Recognition of an ester cyclase by a nanobody

The surface that this nanobody covers on an ester cyclase from Chloroflexota consists mostly of loops, with smaller contributions from helix and strand. It presents aliphatic side chains interspersed with polar groups and stretches of accessible backbone.

Target sequence: MPKIQAVVQQVLAAWNSHDPARVAAHYTEDCRIVDVAIAQPPVGRAGVQRMFEAYYHAFPDLEIKPDVIITEGNRVAVFWTAHATHQGAILNIPPSGKTVTVRGVNYLMLHDGKVCETLTIWDVAAMLRNLGLLPDL

Starting nanobody sequence: QVQLVESGGGLVQAGGSLRLSCTASGRTFSLINMAWFRQAPGKEREFLATVFWATDKTYYMDSVKGRFTISRDKGKNTVYLQMDSLKPEDTAVYYCTALTLGSVFDGYWGQGTQVTVSS

The two are predicted to dock like this:
Amino acid sequence: MPKIQAVVQQVLAAWNSHDPARVAAHYTEDCRIVDVAIAQPPVGRAGVQRMFEAYYHAFPDLEIKPDVIITEGNRVAVFWTAHATHQGAILNIPPSGKTVTVRGVNYLMLHDGKVCETLTIWDVAAMLRNLGLLPDL
Amino acid sequence: QVQLVESGGGLVQAGGSLRLSCTASGRTFSLINMAWFRQAPGKEREFLATVFWATDKTYYMDSVKGRFTISRDKGKNTVYLQMDSLKPEDTAVYYCTALTLGSVFDGYWGQGTQVTVSS
């Protein structure tokens, strides 16, 4: 089994590659995906590829910096900070040209050196605030 | 979950007007915006206009700016699309969409309402 730290570094490098297929290759074909900003998340490697296609479309300069990495067995928590410029549409939110800085965490479960389960929790409100779209609750 | 129901479509002569409505129900407290799209036969789905729920800020595509007006009634969780000076090329199925904090990248969609503009 590959050393868990090396696998995590390869996944992080892929996240910053702007190559959705390279990202997807680090995930199992049937990877379970949960994201707090997606009500009906896609499934598996194909789903991961579509998600990163959308991310890179909206944010062509996206950079994800790992802040803290915690591991236990085959489970990983990657706390990160993302920086980007909003240059493509996010569904029905037209591009704003504004910069965003958001923080989040990815839980990753590894199987044979690939991600088989991931949960993404991130500061959606911070993104909306940076875009000037923060809702008044 | 959020459910969206459109109404107000129909047949209208060129130069005429229609007002579409879309009501959101369910878990609506975290609405970010509501928007209108359309899809004409043989064409890709086209974004038209959006209104942001907290700020009432609006955006329009150039193809409809000046002819279409998007508005909202927060108390009724309803978005409207007032369509004036209609042209035959506005014939399409019109879809309502909504984004929430839990659904920013996939959104919710209505089933659509047909608008037909005759010459």

All structures and effects on binding described here come from computation, not from experiment. Residues are numbered sequentially along each chain rather than by an antibody scheme. Each variant is made from, and compared with, the best design so far, called the parent.

In the starting model, the nanobody's third binding loop, CDR3, forms hydrogen bonds along the target backbone between A37 and Q40. Residues from CDR1, CDR3 and the framework surround target N92, while CDR2 rests against target I93, P94 and L133.

The first variant, G102D in CDR3, leaves predicted binding essentially unchanged. The glycine makes a backbone hydrogen bond to target A39, and the aspartate keeps it while also bonding to the backbone of I38. These bonds do not use the new carboxylate, which may explain why it brings no advantage. The parent keeps its glycine.

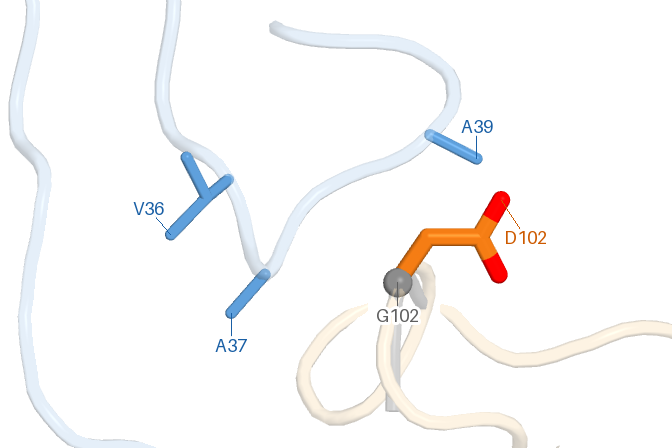
G102D beside target V36, A37 and A39, with the old side chain in gray, the new one in orange and target residues in blue. Only one of the repeated predictions is pictured each time, with dashes for its possible hydrogen bonds; the text counts only contacts that most of the models share.

T55V, in CDR2, is predicted to stabilize the complex. The threonine has no persistent contact with the target, whereas the valine lies against target L133, and nearby binder K57 gains a hydrogen bond to the backbone of target G132. Valine has nearly the shape of threonine, with a methyl in place of the hydroxyl, so the gain probably reflects a better match to a nonpolar neighbor. This variant becomes the parent.

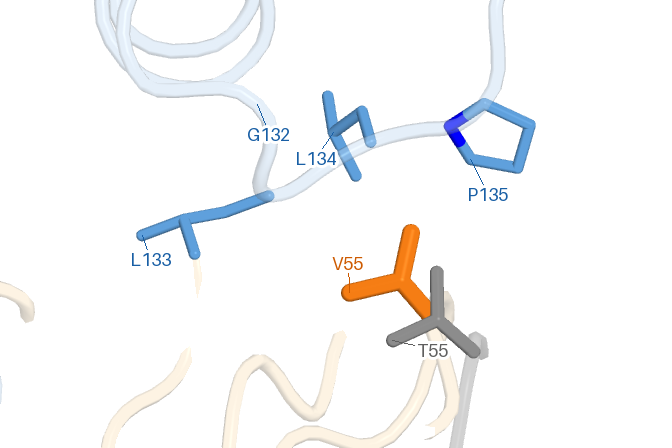
T55V with target G132, L133, L134 and P135.

The combination F52M+L99S+G102I gives a poorer predicted binder. In CDR2, methionine keeps the phenylalanine's contact with target L133 but not with I93. In CDR3, serine trades the leucine's packing against target L91, N92 and I93 for a hydrogen bond to N92, and isoleucine only grazes target V36 and A39, without the glycine's backbone bonds. The contacts just gained by binder V55 and K57 also disappear. Any of the mutations could be responsible, and none is kept.

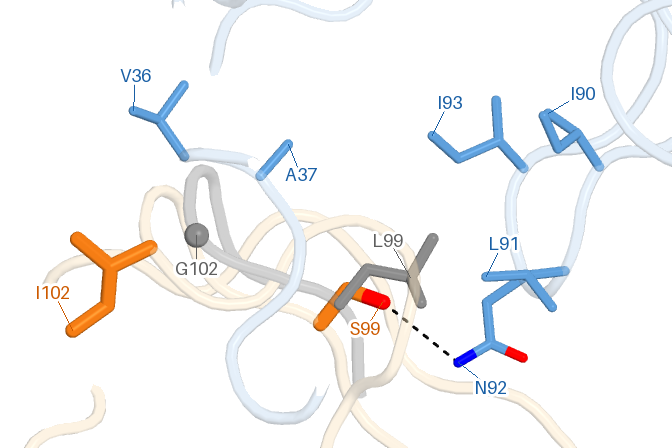
G102I and L99S with target V36, A37 and I90 through I93.

With L99N, the nanobody is more likely to bind, by the model. Of the leucine's partners, the asparagine retains only target L91, but its surroundings adjust. Binder I32 gains contact with L91, and binder N33 moves its hydrogen bond from target N92 to the L91 backbone. Binder V55 takes over from A54 against target P135, while binder T50 loses contact with target P94. The benefit may therefore be indirect, with asparagine letting CDR1 settle against this target loop. L99N is carried forward.

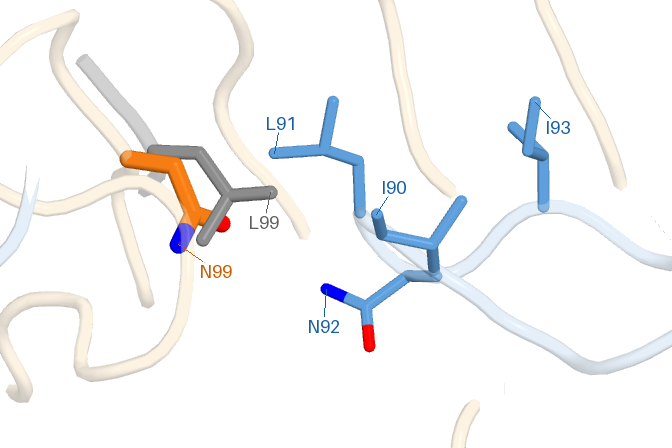
L99N with target I90, L91, N92 and I93.

At the same position, N99E has a negative predicted effect. Glutamate touches target L91 just as asparagine does, so the contacts do not explain the difference. A longer, charged side chain may be costly to shield from water beside a leucine. Asparagine stays.

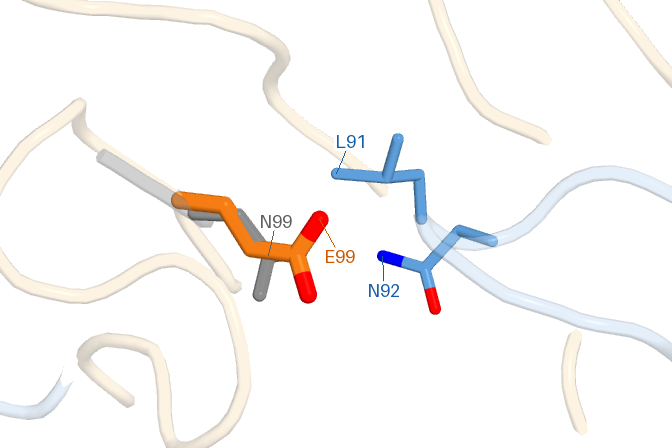
N99E beside target L91 and N92.

G102D+F105P+D106K, all in CDR3, is predicted to destabilize the complex severely. In the parent, G102 pairs with the target backbone, F105 sits against target Y55, I90 and W122, and D106 hydrogen bonds to the backbone of target A39 and Q40. The variant cannot be placed reliably on the target, so its contacts are unknown. Because G102D alone was neutral in an earlier parent, suspicion falls on the loss of the aromatic ring and the charge reversal, although this variant cannot separate them. The parent is retained.

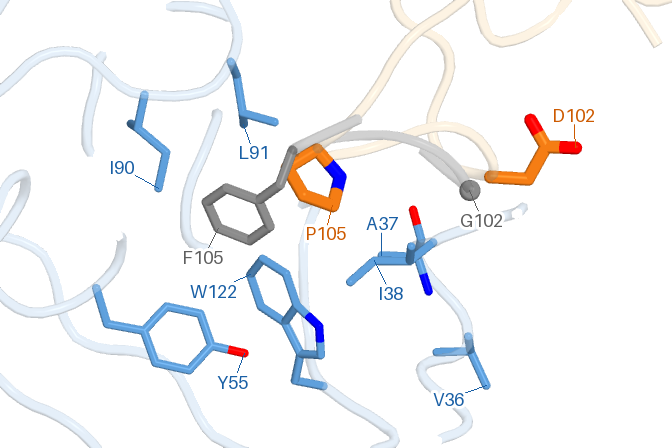
F105P and G102D with target residues including A37, I38, Y55, I90 and W122.

G107D makes no appreciable difference to predicted binding. Neither glycine nor aspartate at this CDR3 position has a lasting contact with the target. Binder V104 loses its contact with target L91, and binder F105 with target Y55, which suggests that those particular contacts are dispensable. The mutation is not adopted.

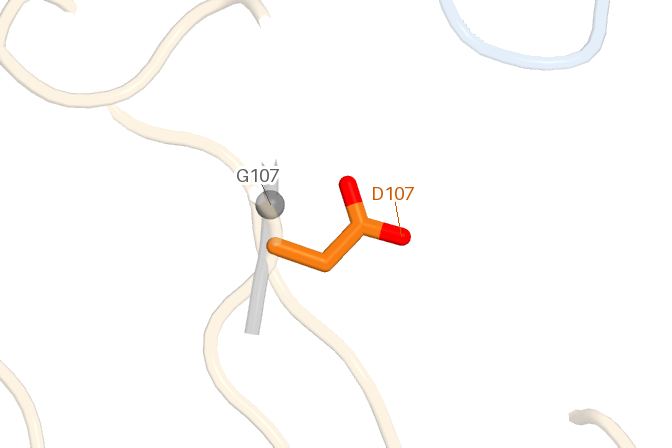
G107D, with no target residue near enough to be drawn.

D106L yields a much poorer predicted binder. Leucine preserves the aspartate's packing against target I38, but the hydrogen bonds to the backbone of A39 and Q40 are gone, as is the more distant bond from binder K57 to target G132. A carboxylate can accept hydrogen bonds from backbone amides and a hydrocarbon cannot, so packing alone appears insufficient here. The parent keeps D106.

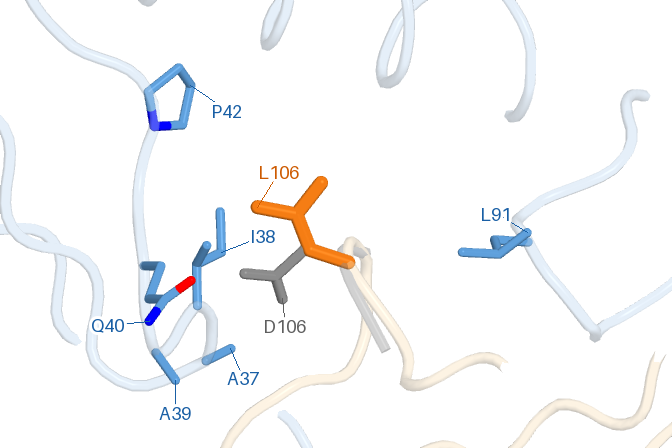
D106L with target A37 through Q40, P42 and L91.

The reversion V55T has a strongly negative predicted effect. In the present parent, valine lies across target L133, L134 and P135, while threonine merely brushes G132 and L133. This agrees with the earlier exchange in the opposite direction and supports a preference for a nonpolar side chain. The penalty may be so large because the valine now covers more of the patch than when it was introduced. V55 remains.

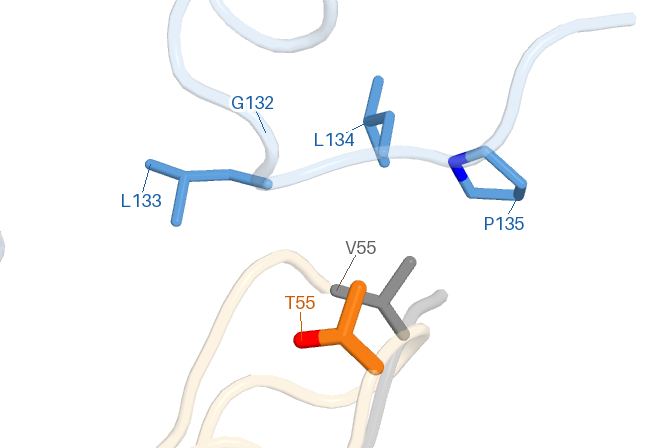
V55T beside target G132 through P135.

K57Q, also in CDR2, makes the nanobody far less likely to bind, by the model. The lysine hydrogen bonds to the backbone of target G132, although it lies near the like charge of target K98. Glutamine removes that repulsion but makes only glancing contact with G132 and L133. The bond afforded by lysine's reach and ammonium group seems to outweigh the electrostatic cost, and K57 is kept.

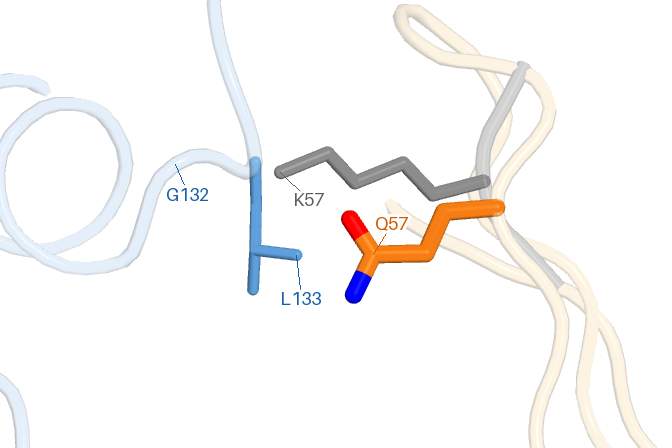
K57Q with target G132 and L133.

I32V+T97A+F105I is predicted to destabilize the complex. In CDR1, the shorter valine still meets target L128 but no longer L91, while binder position 97 remains at the fringe of target N92. Isoleucine at 105 gives up the phenylalanine's contacts with target Y55, I90 and W122, and instead lies against A37 and I38, with a backbone bond to A37. Binder V55 and K57 also lose contacts. Reduced hydrophobic bulk is a plausible cause, but it cannot be assigned to a single mutation. The parent stands.

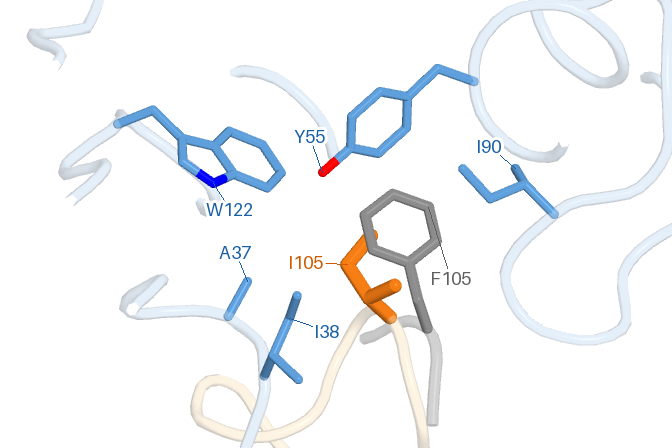
F105I with target A37, I38, Y55, I90 and W122.

S30G+A54S+S103A, with a mutation in each CDR, produces a better predicted binder. Binder position 30 has no stable target contact before or after, and position 54 stays at the edge of target L133 through P135. The alanine at 103 lacks the serine's backbone bond to target A37 and only skims A37 and A39, while binder V104 loses contact with target L91. These changes do not account for the improvement, and no single mutation can be credited. All three pass into the new parent.

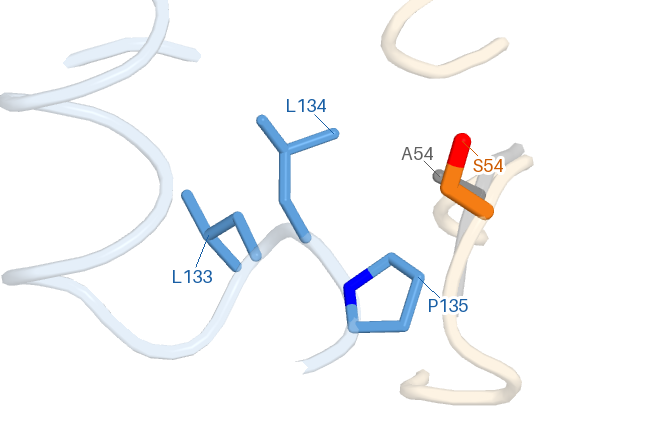
A54S beside target L133, L134 and P135.

For V104Y in CDR3, the predicted effect is strongly negative. The valine pairs its backbone with target A37 and fits against A37 and V124. The tyrosine variant has no dependable bound arrangement from which to read new contacts. Its large ring may not fit where the two backbones approach so closely. Valine is retained.

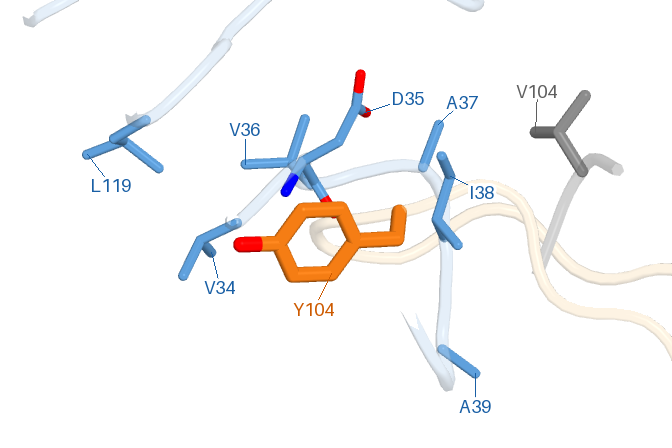
V104Y laid onto the parent's pose, with target V34 through A39 and L119.

T97L, at the base of CDR3, is predicted neither to stabilize nor to destabilize the complex. Both side chains make only marginal contact with target N92, and binder T50 loses its contact with that residue at no evident cost. The position appears to tolerate a larger nonpolar group without profiting from it, and the parent is unchanged.

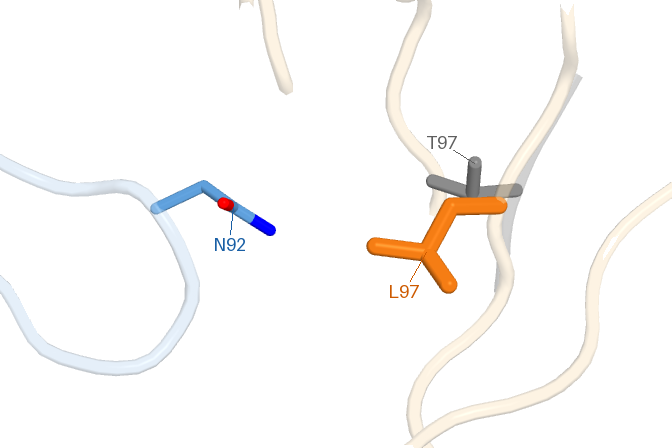
T97L beside target N92.

D106K on its own is far less likely to bind, by the model. The aspartate rests against target I38 and A39 and bonds to the backbone of A39 and Q40, whereas the lysine variant finds no reliable placement. An ammonium group donates hydrogen bonds and is probably ill suited to a site that accommodates a carboxylate. This mutation could have been enough to undermine the earlier triple variant containing it, although that does not clear F105P. It is discarded.

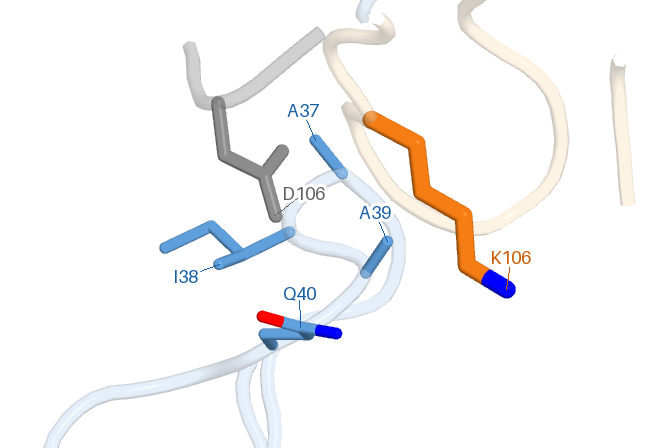
D106K laid onto the parent's pose, with target A37, I38, A39 and Q40.

D106Q is predicted to destabilize the complex greatly. Glutamine touches target Q40 and keeps a hydrogen bond to its backbone, but loses the bond to A39 and the packing against I38 and A39. Binder T50, F52 and V55 each give up contact elsewhere. Taken with leucine and lysine, this suggests that the site needs aspartate's short reach, its negative charge, or both. D106 again stays.

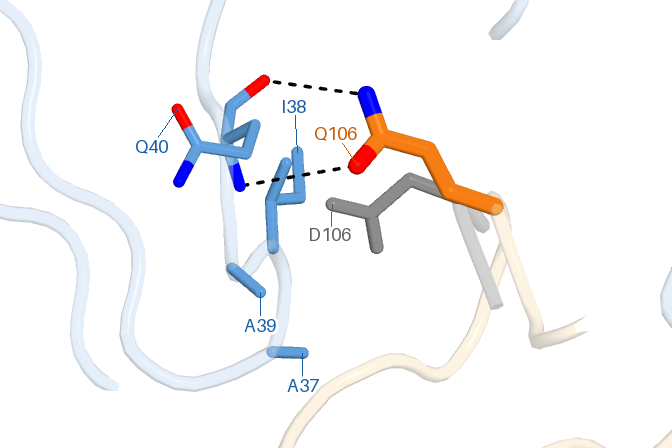
D106Q beside target A37 through Q40.

The N99A variant is a much poorer predicted binder. Alanine loses the asparagine's contact with target L91 and scarcely reaches N92. Binder N33 shifts its hydrogen bonding from the L91 backbone to N92, and binder F52 also loses L91, partly restoring the starting arrangement. Since asparagine outperforms leucine, glutamate and alanine, a neutral polar side chain of moderate size may best support the contacts around target L91. The parent keeps N99.

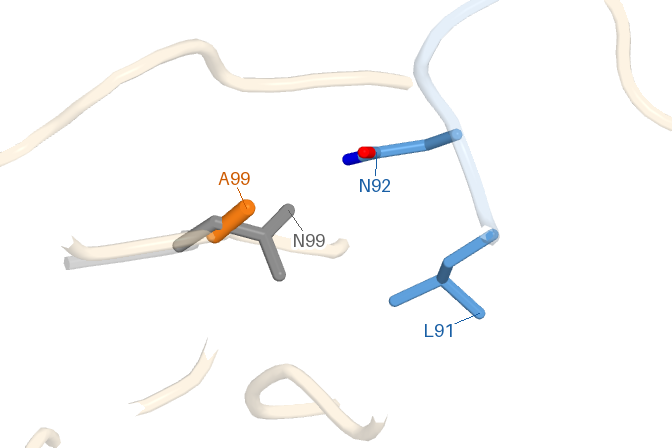
N99A with target L91 and N92.

S54H, in CDR2, is about as likely to bind as the parent, by the model. Histidine lies against target L134 and P135, which the serine only brushes. The added contact brings no clear gain, perhaps because it is offset by the cost of ordering and desolvating the ring. Serine is kept.

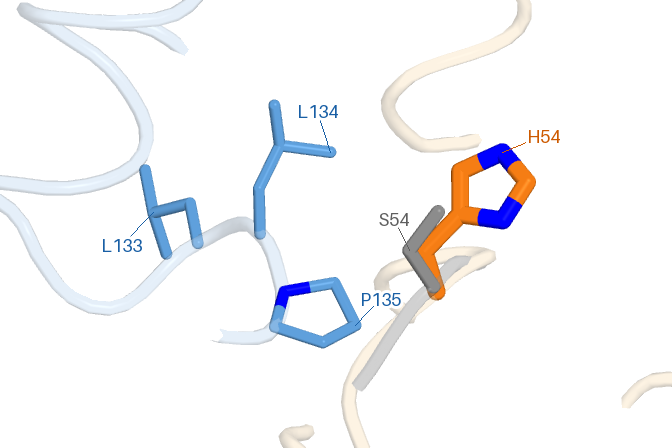
S54H with target L133, L134 and P135.

The best design overall is thus S30G+A54S+T55V+L99N+S103A. It is a far better predicted binder than the starting nanobody, and its interface is modelled with moderate confidence.

Final nanobody sequence: QVQLVESGGGLVQAGGSLRLSCTASGRTFGLINMAWFRQAPGKEREFLATVFWSVDKTYYMDSVKGRFTISRDKGKNTVYLQMDSLKPEDTAVYYCTANTLGAVFDGYWGQGTQVTVSS

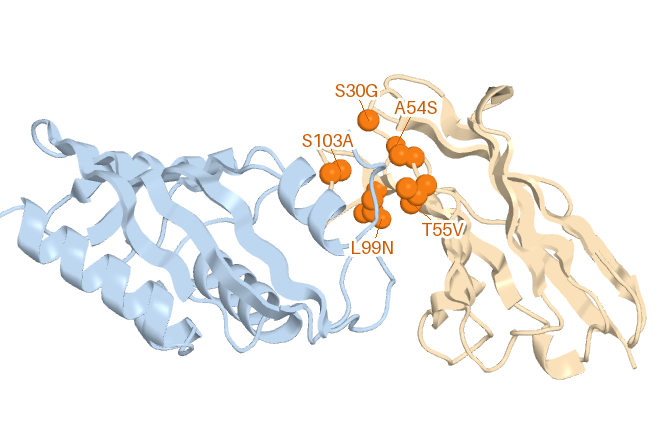
The whole final complex, with the target in pale blue, the binder in pale orange and the side chains that differ from the start as orange spheres.

The predictions favor a binder that engages three target loops, each with its own chemistry. Along target A37 to Q40, they favor backbone pairing through binder positions 102 and 104, a compact valine rather than tyrosine at 104, and aspartate at 106 to hydrogen bond with the target backbone. Beside these, binder F105 reaches target I90 and W122. Its ring seems worth keeping, although it is only ever replaced alongside other mutations.

Around target L91 and N92, the predictions favor asparagine at binder position 99, with binder I32, N33 and F52 also meeting L91 and framework F37 and F47 lying against N92. At target G132 to P135, they favor a nonpolar valine at binder position 55 and a lysine at 57 that reaches the backbone.

By the same predictions, the substitutions to avoid are leucine, lysine or glutamine at binder position 106, tyrosine at 104, alanine or glutamate at 99, threonine at 55 and glutamine at 57. Little is expected from aspartate at 102 or 107, leucine at 97 or histidine at 54, even where the change adds contact with the target.